A leucine on one helix of the target lay where all the CDR loops of the starting nanobody (VHH) converged. Beyond this helix, the binding site extended to a short strand and its neighboring loops. The target was a type II toxin-antitoxin system RelE/ParE family toxin from Nocardiopsis. All structures and outcomes described here were computed, and none was measured.

Target sequence: MYKVDFDDVAKEQLRELPEHLRPPLAALMDLLELQPWSGAPYNRARPDANIRVHSLGEESQCSVIYLIVDHLELVEILRIIWVD

Starting nanobody: EVQLVESGGGLVQPGGSLRLSCAASGVTGEIVIMGWFRQAPGKGREFVATHLRLDGRGRTNYADSVKGRFTISRDNAGNSVYLQMNSLRAEDTAVYYCLFMTLVKSGGNKLYFYWGQGTQVTVSS

Predicted complex (target, then binder):
């Protein structure tokens, strides 16, 4: 089971995250602990790369960019980007 | 169109039990997360329990405040989620909302989320 940790930039973004996005984001963190490779590649030219992205919501209102560190069983959240 | 229908709320005395149900219809993607959240007056919506399943792996998570008292479960078809609430306390009084999240792989790996309308749970003497 992987552990999820947040980069310093992502921590700041999380503090300002709109309230309606907090429950689905928390559920996504639980999903990443279970299935870290469930996200799409951040760079489509590098489909096997360990930088992944999930989009949340019908209009992709929130994107979560993260790094998988397999040998540590760690997921590091790099950026949480949203559009109001 | 995805619709979530919640039921099972009501008035109960402290120490009592209730069973909440949430049924989804119109789902076209894989339901990877089913969960319960609650909102007490004057507070934000707080996590209660989730059931996760993706690619043959699954997990349940509970808020510390409900561990040992609440049990989340899912029917075999996977379109309904339940919350068995035992040993209820006044602090459990809230509107309970179900949350479903679906993963759709076409057009990328997009997660959609849907909320129910909520069901009132009141724990009072």
């Amino acid at each position: 089971m992987y552990k999820v940790d947040f980069d310093d930039v992502a921590k700041e973004q999380l503090r300002e995250l709109p309230e309606h996005l907090r429950p689905p984001l928390a559920a996504l963190m639980d999903l990443l602990e279970l299935q870290p490779w469930s996200g799409a590649p951040y760079n489509r030219a590098r489909p096997d790369a360990n930088i992944r992205v999930h989009s949340l919501g019908e209009e992709s209102q929130c994107s979560v960019i993260y790094l998988i560190v397999d040998h540590l069983e760690l997921v590091e959240i790099l950026r949480i980007i949203w559009v109001d | 169109e995805v619709q979530l229908v919640e039921s099972g709320g009501g008035l109960v005395q402290p120490g009592g039990s209730l069973r909440l149900s949430c049924a989804a219809s119109g789902v076209t993607g894989e339901i990877v997360i089913m969960g319960w959240f609650r909102q007490a007056p004057g507070k934000g919506r707080e996590f209660v329990a989730t059931h996760l399943r993706l690619d043959g792996r699954g997990r349940t998570n509970y808020a510390d405040s409900v561990k040992g008292r609440f049990t989340i479960s899912r029917d075999n078809a996977g379109n309904s989620v339940y919350l068995q609430m035992n040993s209820l306390r006044a602090e459990d009084t809230a509107v309970y909302y179900c949350l479903f999240m679906t993963l759709v792989k076409s057009g990328g790996n997009k997660l959609y989320f849907y909320w129910g309308q909520g069901t009132q749970v009141t724990v009072s003497s």

Residues were numbered sequentially along each chain, without an antibody numbering scheme. All substitutions were in the binder, and each candidate was compared with the template, the best design up to that point.

Thr50Ile + Leu54Phe had no effect on predicted binding. In CDR2, Thr50 had only grazed target Asp30, whereas isoleucine rested on target Ala27. Phe54 kept the leucine's contacts with target Leu31 and Gln35 and reached Ser38, but no longer made the backbone hydrogen bond to Gln35. The added hydrophobic surface brought no net benefit, and the starting design remained the template.

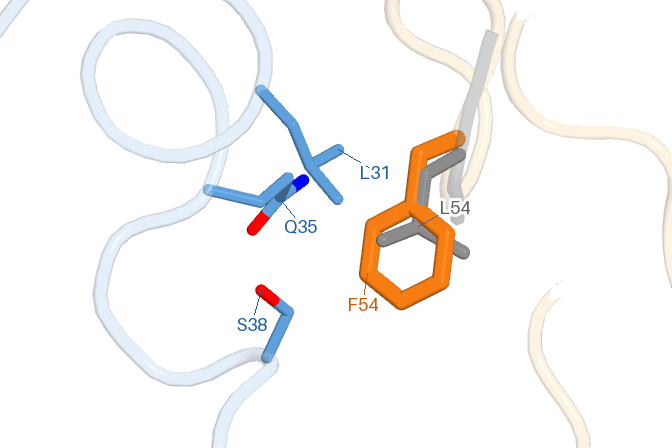
Leu54Phe near target Leu31, Gln35 and Ser38, with the old side chain gray, the new one orange and target residues blue. The close-ups each come from a single predicted structure, whose polar contacts are dashed; only those that persist from model to model count as bonds in the text.

When Ile33Leu + Arg59Pro was introduced, predicted binding was severely impaired, and the binder could not be placed reliably. Ile33 in CDR1 had covered target Ala27 and Leu31, while Arg59 in CDR2 had lain against target Met1 and formed a salt bridge with Glu33. Proline cannot supply that charge and restricts the backbone, and leucine branches differently from isoleucine, so either could have been responsible.

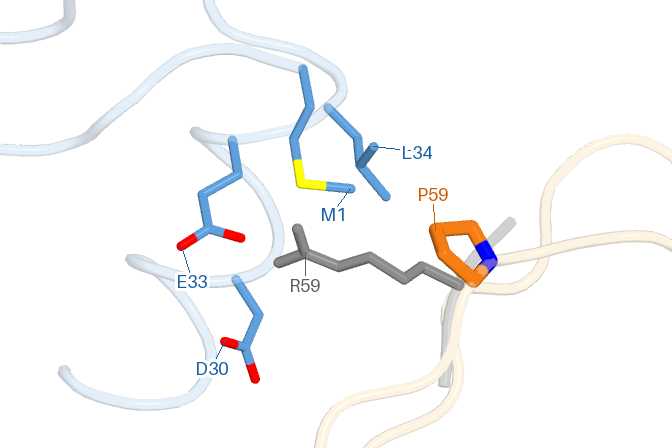
Arg59Pro with target Met1, Asp30, Glu33 and Leu34.

Adding Leu111Asp was expected to make binding much weaker, and no dependable model of the complex emerged. Leu111 in CDR3 had nestled among target Leu28, Leu31, His54 and Leu56, its backbone hydrogen-bonded to that of Ser55 and Gly57. A carboxylate in this largely hydrophobic pocket would probably shed its water with little compensation.

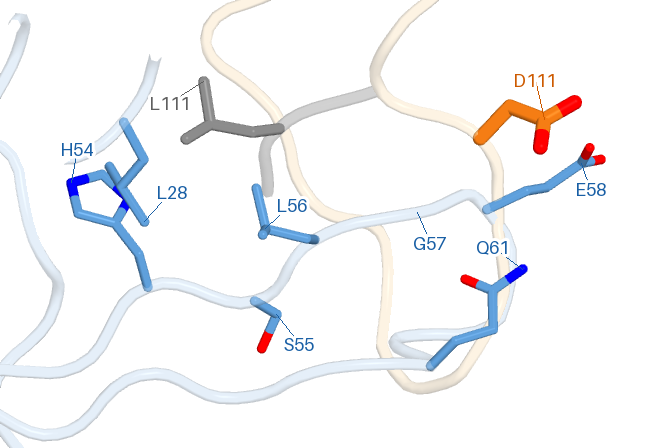
Leu111Asp, overlaid on the template's pose, with target Leu28, His54, Ser55, Leu56, Gly57, Glu58 and Gln61.

The Tyr112Leu variant was predicted to bind better and became the template. Leucine lay against target Gly57 and Glu58, just as tyrosine had, while binder Asn109 gained backbone hydrogen bonding with target Ser55. The smaller side chain may have let CDR3 settle more closely along the target strand.

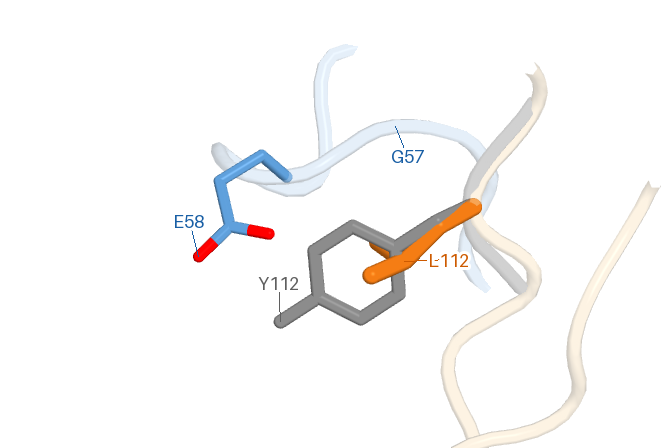
Tyr112Leu beside target Gly57 and Glu58.

The modelled interface after Gly58Lys + Lys110Phe was about as stable as before, and the template was retained. Binder position 58, in CDR2, only brushed target Leu34 with either residue. In CDR3, Phe110 traded the lysine's hydrogen bond to the backbone of target Glu58 for packing against Ser55 and Ser60. Binder Asp55 also replaced the Leu54 backbone as hydrogen-bond partner of target Gln35. These exchanges apparently balanced out.

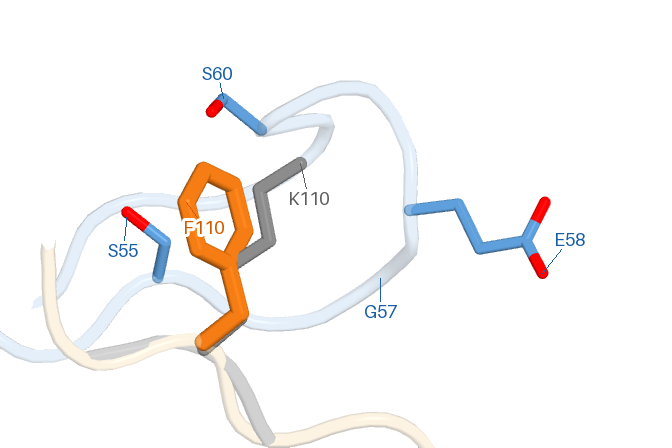
Lys110Phe with target Ser55, Gly57, Glu58 and Ser60.

Lys110Asn left predicted binding essentially unchanged and was not adopted. Asparagine gave up the bond to target Glu58 and rested on Ser55, and the backbone of binder Asn109 switched partners from target Ser55 to His54. The lysine's charge and reach thus appeared dispensable.

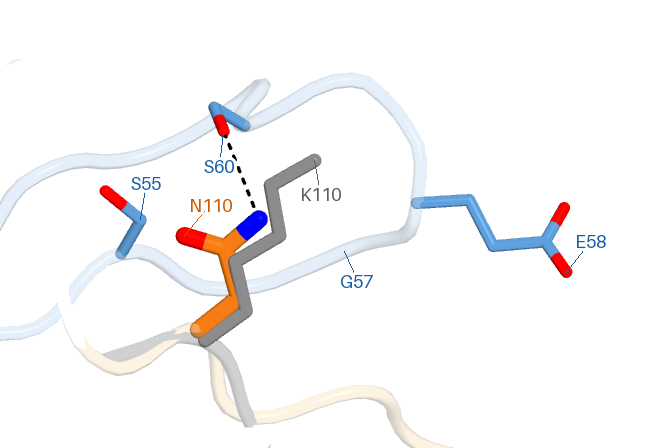
Lys110Asn with target Ser55, Gly57, Glu58 and Ser60.

With Val32Leu + Gly58Ala, the computed result was a severe impairment, and the binder's position became uncertain. Val32 in CDR1 had made only glancing contact with target Leu31, as had binder Gly58 with target Leu34. Such marginal contacts did not explain the loss, although a disturbed loop conformation was possible.

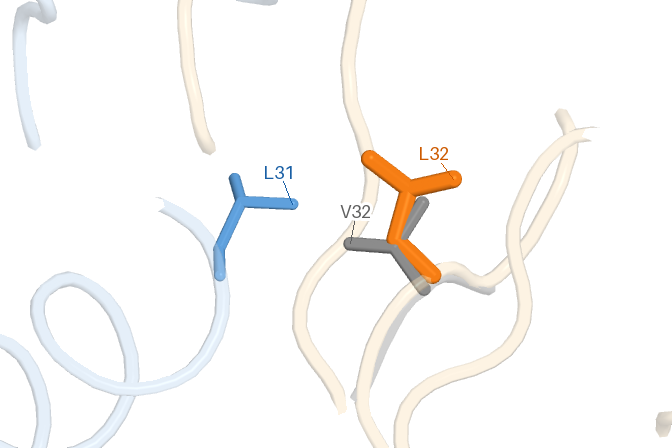
Val32Leu near target Leu31.

Adding Ile33Ala + Lys110Thr was predicted to make binding far weaker, with no trustworthy pose remaining. Binder Ile33 had packed against target Ala27, and Lys110 had bonded to the backbone of target Glu58. Since position 110 had already tolerated other residues, a gap left against the helix by the small alanine was the likelier cause, though this was not tested separately.

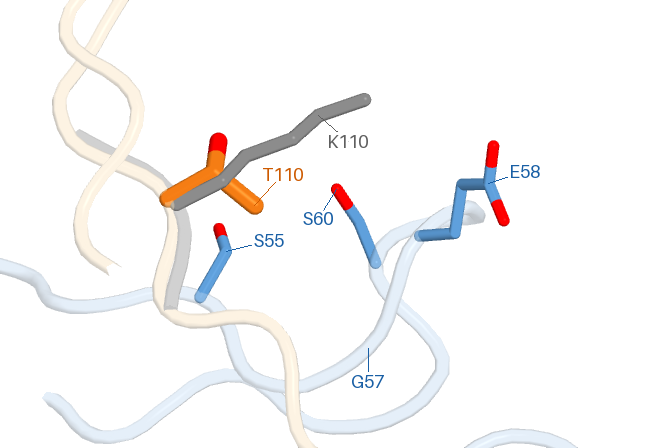
Lys110Thr with target Ser55, Gly57, Glu58 and Ser60.

The Leu103Asn + Asn109Phe variant bound far worse in the prediction and was dropped. In CDR3, Asn103 lost the leucine's faint contact with target His54. Asn109 had hydrogen-bonded to the backbone of target Ser38 and Ser55 and lain across Gly39 and Ala40, whereas phenylalanine merely packed against Ser38 and His54. Binder Thr50 gained a bond to target Asp30, but Leu111 lost contact with target Leu28 and Leu54 lost its bond to target Gln35. The ring, unable to replace the amide's hydrogen bonding, may have displaced the loop.

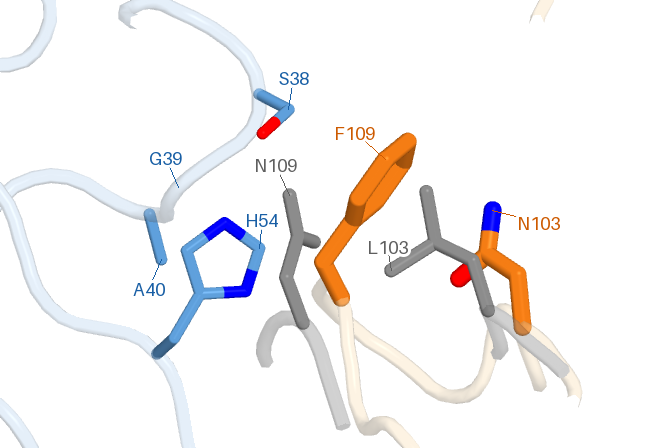
Asn109Phe and Leu103Asn with target Ser38, Gly39, Ala40 and His54.

The modelled interface after Gly108Tyr + Lys110Asn was more stable, and this candidate became the template. Gly108 in CDR3 had made no lasting contact, but tyrosine packed against target Val53 and took over backbone pairing with Ser55 from binder Asn109, which now bonded to target His54. Asn110 exchanged the lysine's bond to target Glu58 for bonds to Ser55 and the Gly57 backbone, while binder Arg57 lost its bond to target Leu34. Because Lys110Asn alone had been neutral, the gain probably depended on the tyrosine, which added hydrophobic contact and may have stiffened the loop.

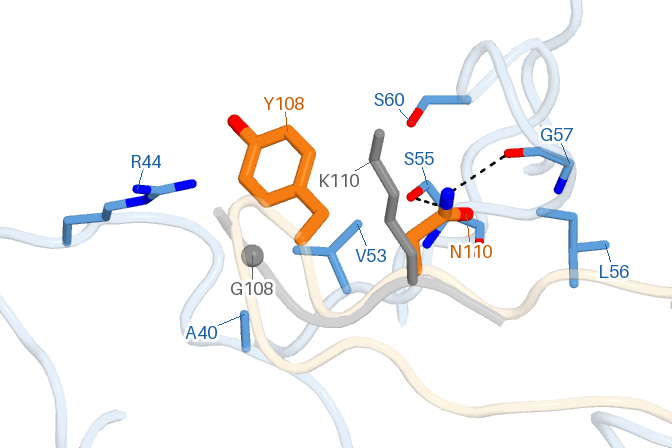
Lys110Asn and Gly108Tyr with target Ala40, Arg44, Val53, Ser55, Leu56, Gly57 and Ser60.

Leu54Phe + Asn110Arg greatly weakened predicted binding. Phe54 again reached target Ser38 while forfeiting the bond to Gln35. Arg110 bonded to the backbone of target Glu58 in place of Ser55 and Gly57. Binder Tyr108 left target Ser55 for the Tyr42 backbone, and Asn109 lost its contacts with target Gly39 and His54. New CDR2 contacts with target Leu34 did not compensate. The long arginine may have pulled CDR3 off the strand, but its effect was not isolated.

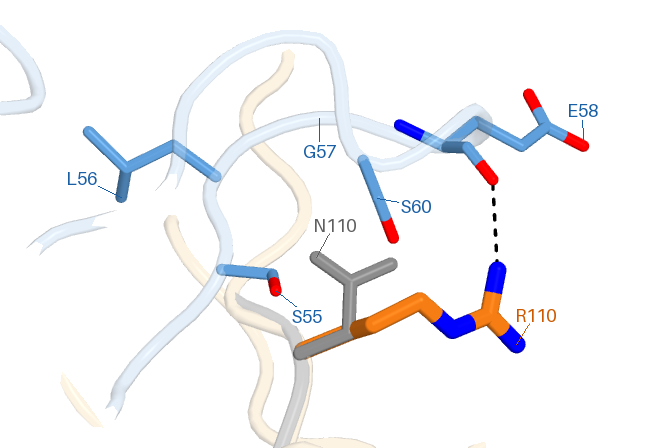
Asn110Arg with target Ser55, Leu56, Gly57, Glu58 and Ser60.

When Ile33Phe + Leu54Phe was introduced, predicted binding was impaired. Binder Phe33 kept contact with target Ala27 but lost Leu31, and Phe54 behaved as before. Framework Asn61 lost its hydrogen bond to target Asp30, although binder Leu52 and Arg57 gained contacts with target Leu34 and binder Asp55 bonded to target Gln35. The added rings plausibly shifted the binder on the helix.

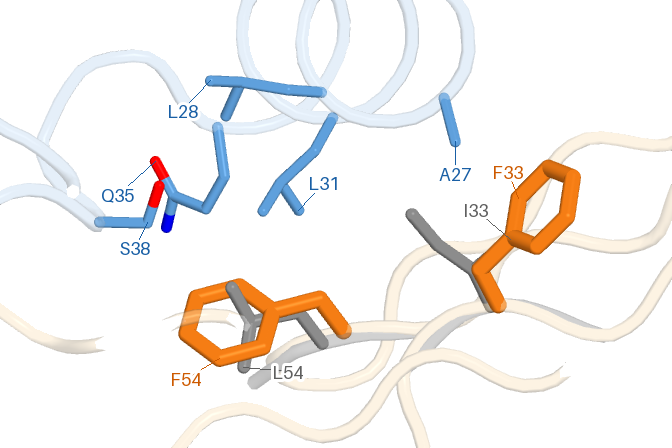
Leu54Phe and Ile33Phe with target Ala27, Leu28, Leu31, Gln35 and Ser38.

Adding Met101Trp + Asn109Thr was expected to make binding much weaker, and the complex could not be modelled with confidence. Met101 in CDR3 had rested on target Pro24, and Asn109 had engaged target Ser38, Gly39, Ala40 and His54. Tryptophan may have been too bulky against the proline, or threonine too short to reach the Ser38 backbone.

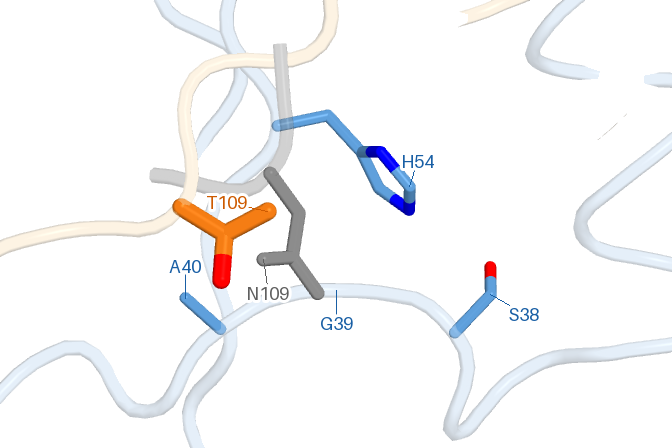
Asn109Thr with target Ser38, Gly39, Ala40 and His54.

The Leu52Phe + Met101Arg variant was predicted to bind far worse, had no reliable pose and was discarded. Leu52 in CDR2 had packed against target Asp30 and Leu31, where a rigid ring might not fit. Arginine brought a charge to the nonpolar contact between Met101 and target Pro24. Either change could have accounted for the result.

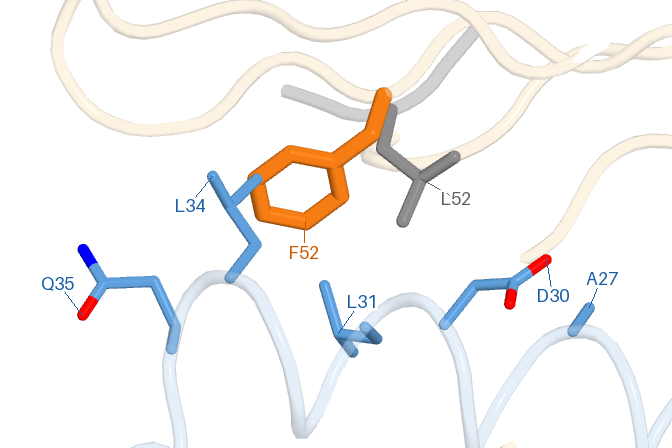
Leu52Phe, overlaid on the template's pose, with target Ala27, Asp30, Leu31, Leu34 and Gln35.

The computed interface after Gly107Lys was about as stable as before, and the template stood. In CDR3, the glycine's backbone hydrogen bond to target Arg44 gave way to lysine packing against the same residue. Any benefit from that packing was perhaps offset by the lost bond and the proximity of like charges.

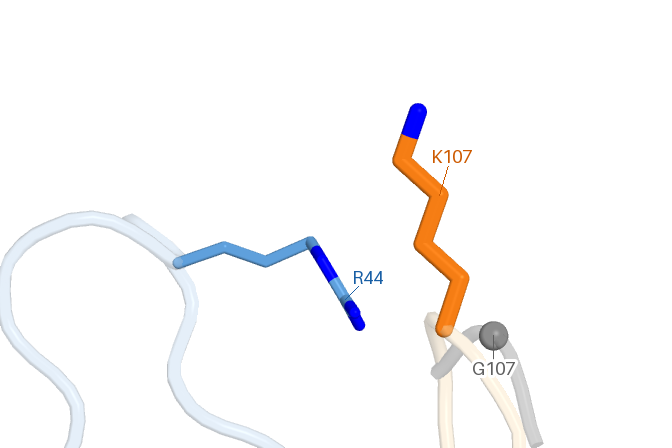
Gly107Lys beside target Arg44.

Asn110Tyr weakened predicted binding. Tyrosine still lay on target Ser55 but lacked the asparagine's hydrogen bonds to Ser55 and Gly57. Backbone pairing with Ser55 reverted from binder Tyr108 to Asn109, which lost its contacts with target Gly39 and His54. Phenylalanine had been tolerated here before Tyr108 was present, suggesting that bulk conflicted specifically with the newer loop arrangement.

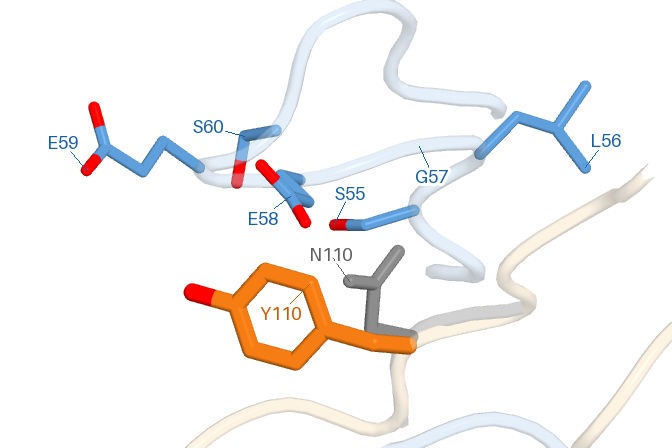
Asn110Tyr with target Ser55, Leu56, Gly57, Glu58, Glu59 and Ser60.

With Leu111Tyr, the prediction was a severe impairment of binding. Tyrosine kept the leucine's backbone bonds and added a hydrogen bond to target His54, but lost contact with Leu56. Binder Asn109 came away from target Gly39 and Ala40 and displaced Tyr108 as the backbone partner of target Ser55. A new bond from binder Thr50 to target Asp30 did not make up for this. The pocket seemed to suit leucine in both size and polarity.

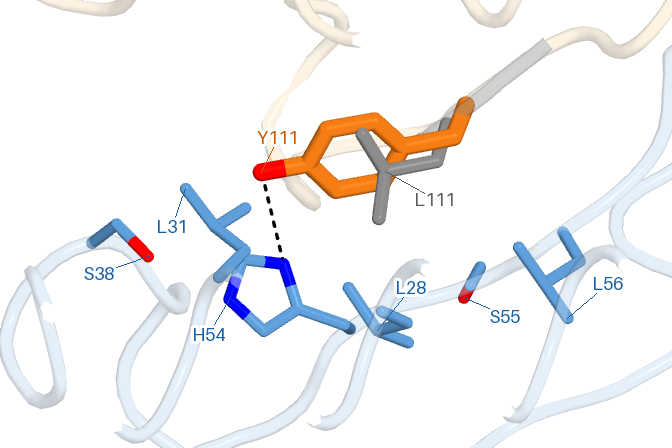
Leu111Tyr with target Leu28, Leu31, Ser38, His54, Ser55 and Leu56.

Adding Gly58Ser + Asn110Thr was predicted to make binding tighter, and both were carried forward. Binder Ser58, like glycine, scarcely met target Leu34. Thr110 stayed against target Ser55 without the asparagine's hydrogen bonds, and Tyr108 kept its backbone pairing. Binder Arg57 regained its bond to the backbone of target Leu34, and binder Asp55 replaced Leu54 in bonding to target Gln35. The contacts did not clearly explain the gain, and neither substitution could be credited alone.

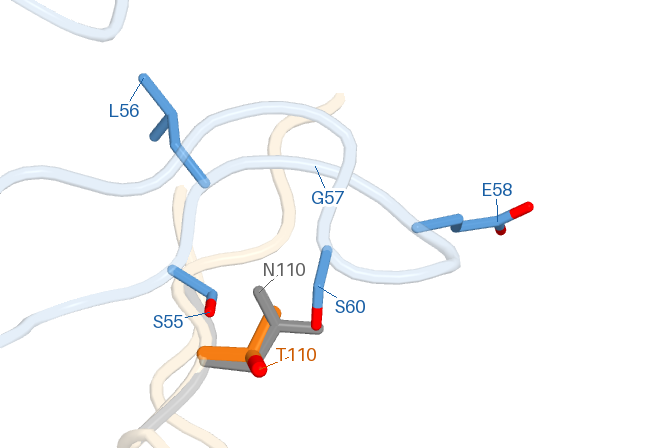
Asn110Thr with target Ser55, Leu56, Gly57, Glu58 and Ser60.

This candidate was the best overall and differed from the start by Gly58Ser + Gly108Tyr + Lys110Thr + Tyr112Leu. It had a confidently modelled interface and was predicted to bind far better than the starting nanobody.

Final nanobody: EVQLVESGGGLVQPGGSLRLSCAASGVTGEIVIMGWFRQAPGKGREFVATHLRLDGRSRTNYADSVKGRFTISRDNAGNSVYLQMNSLRAEDTAVYYCLFMTLVKSGYNTLLFYWGQGTQVTVSS

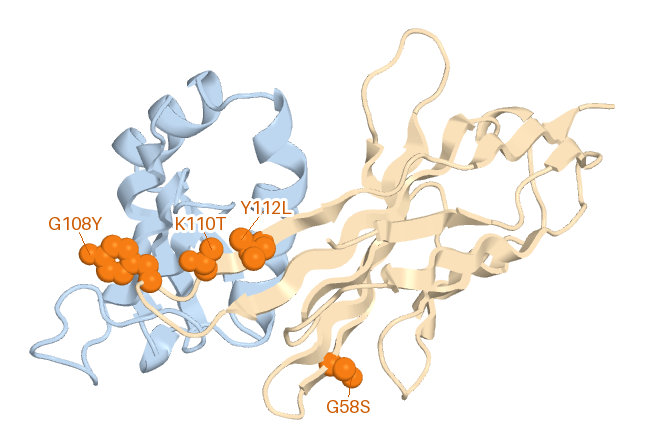
The final complex, with the target pale blue, the binder pale orange and side chains that differ from the start shown as orange spheres.

Overall, the predictions favored a CDR3 whose backbone paired with target Ser55 and Gly57, anchored by Leu111 in the pocket formed by target Leu28, Leu31, His54 and Leu56. Around this anchor, they favored tyrosine at binder position 108 against target Val53, asparagine at 109 against the Ser38 loop, a compact polar residue at 110 and leucine at 112. The preferred designs covered target Pro24, Ala27 and Leu31 with the medium-sized nonpolar binder residues Met101, Ile33, Leu52 and Leu54. They also kept the salt bridge from binder Arg59 to target Glu33 and the hydrogen bond from binder Asn61 to target Asp30. The clearest changes to avoid were aspartate or tyrosine at 111 and, once Tyr108 was present, large side chains at 110. Replacing binder Ile33, Leu52, Arg59, Met101 or Asn109 was also disfavored, although that evidence came only from paired substitutions.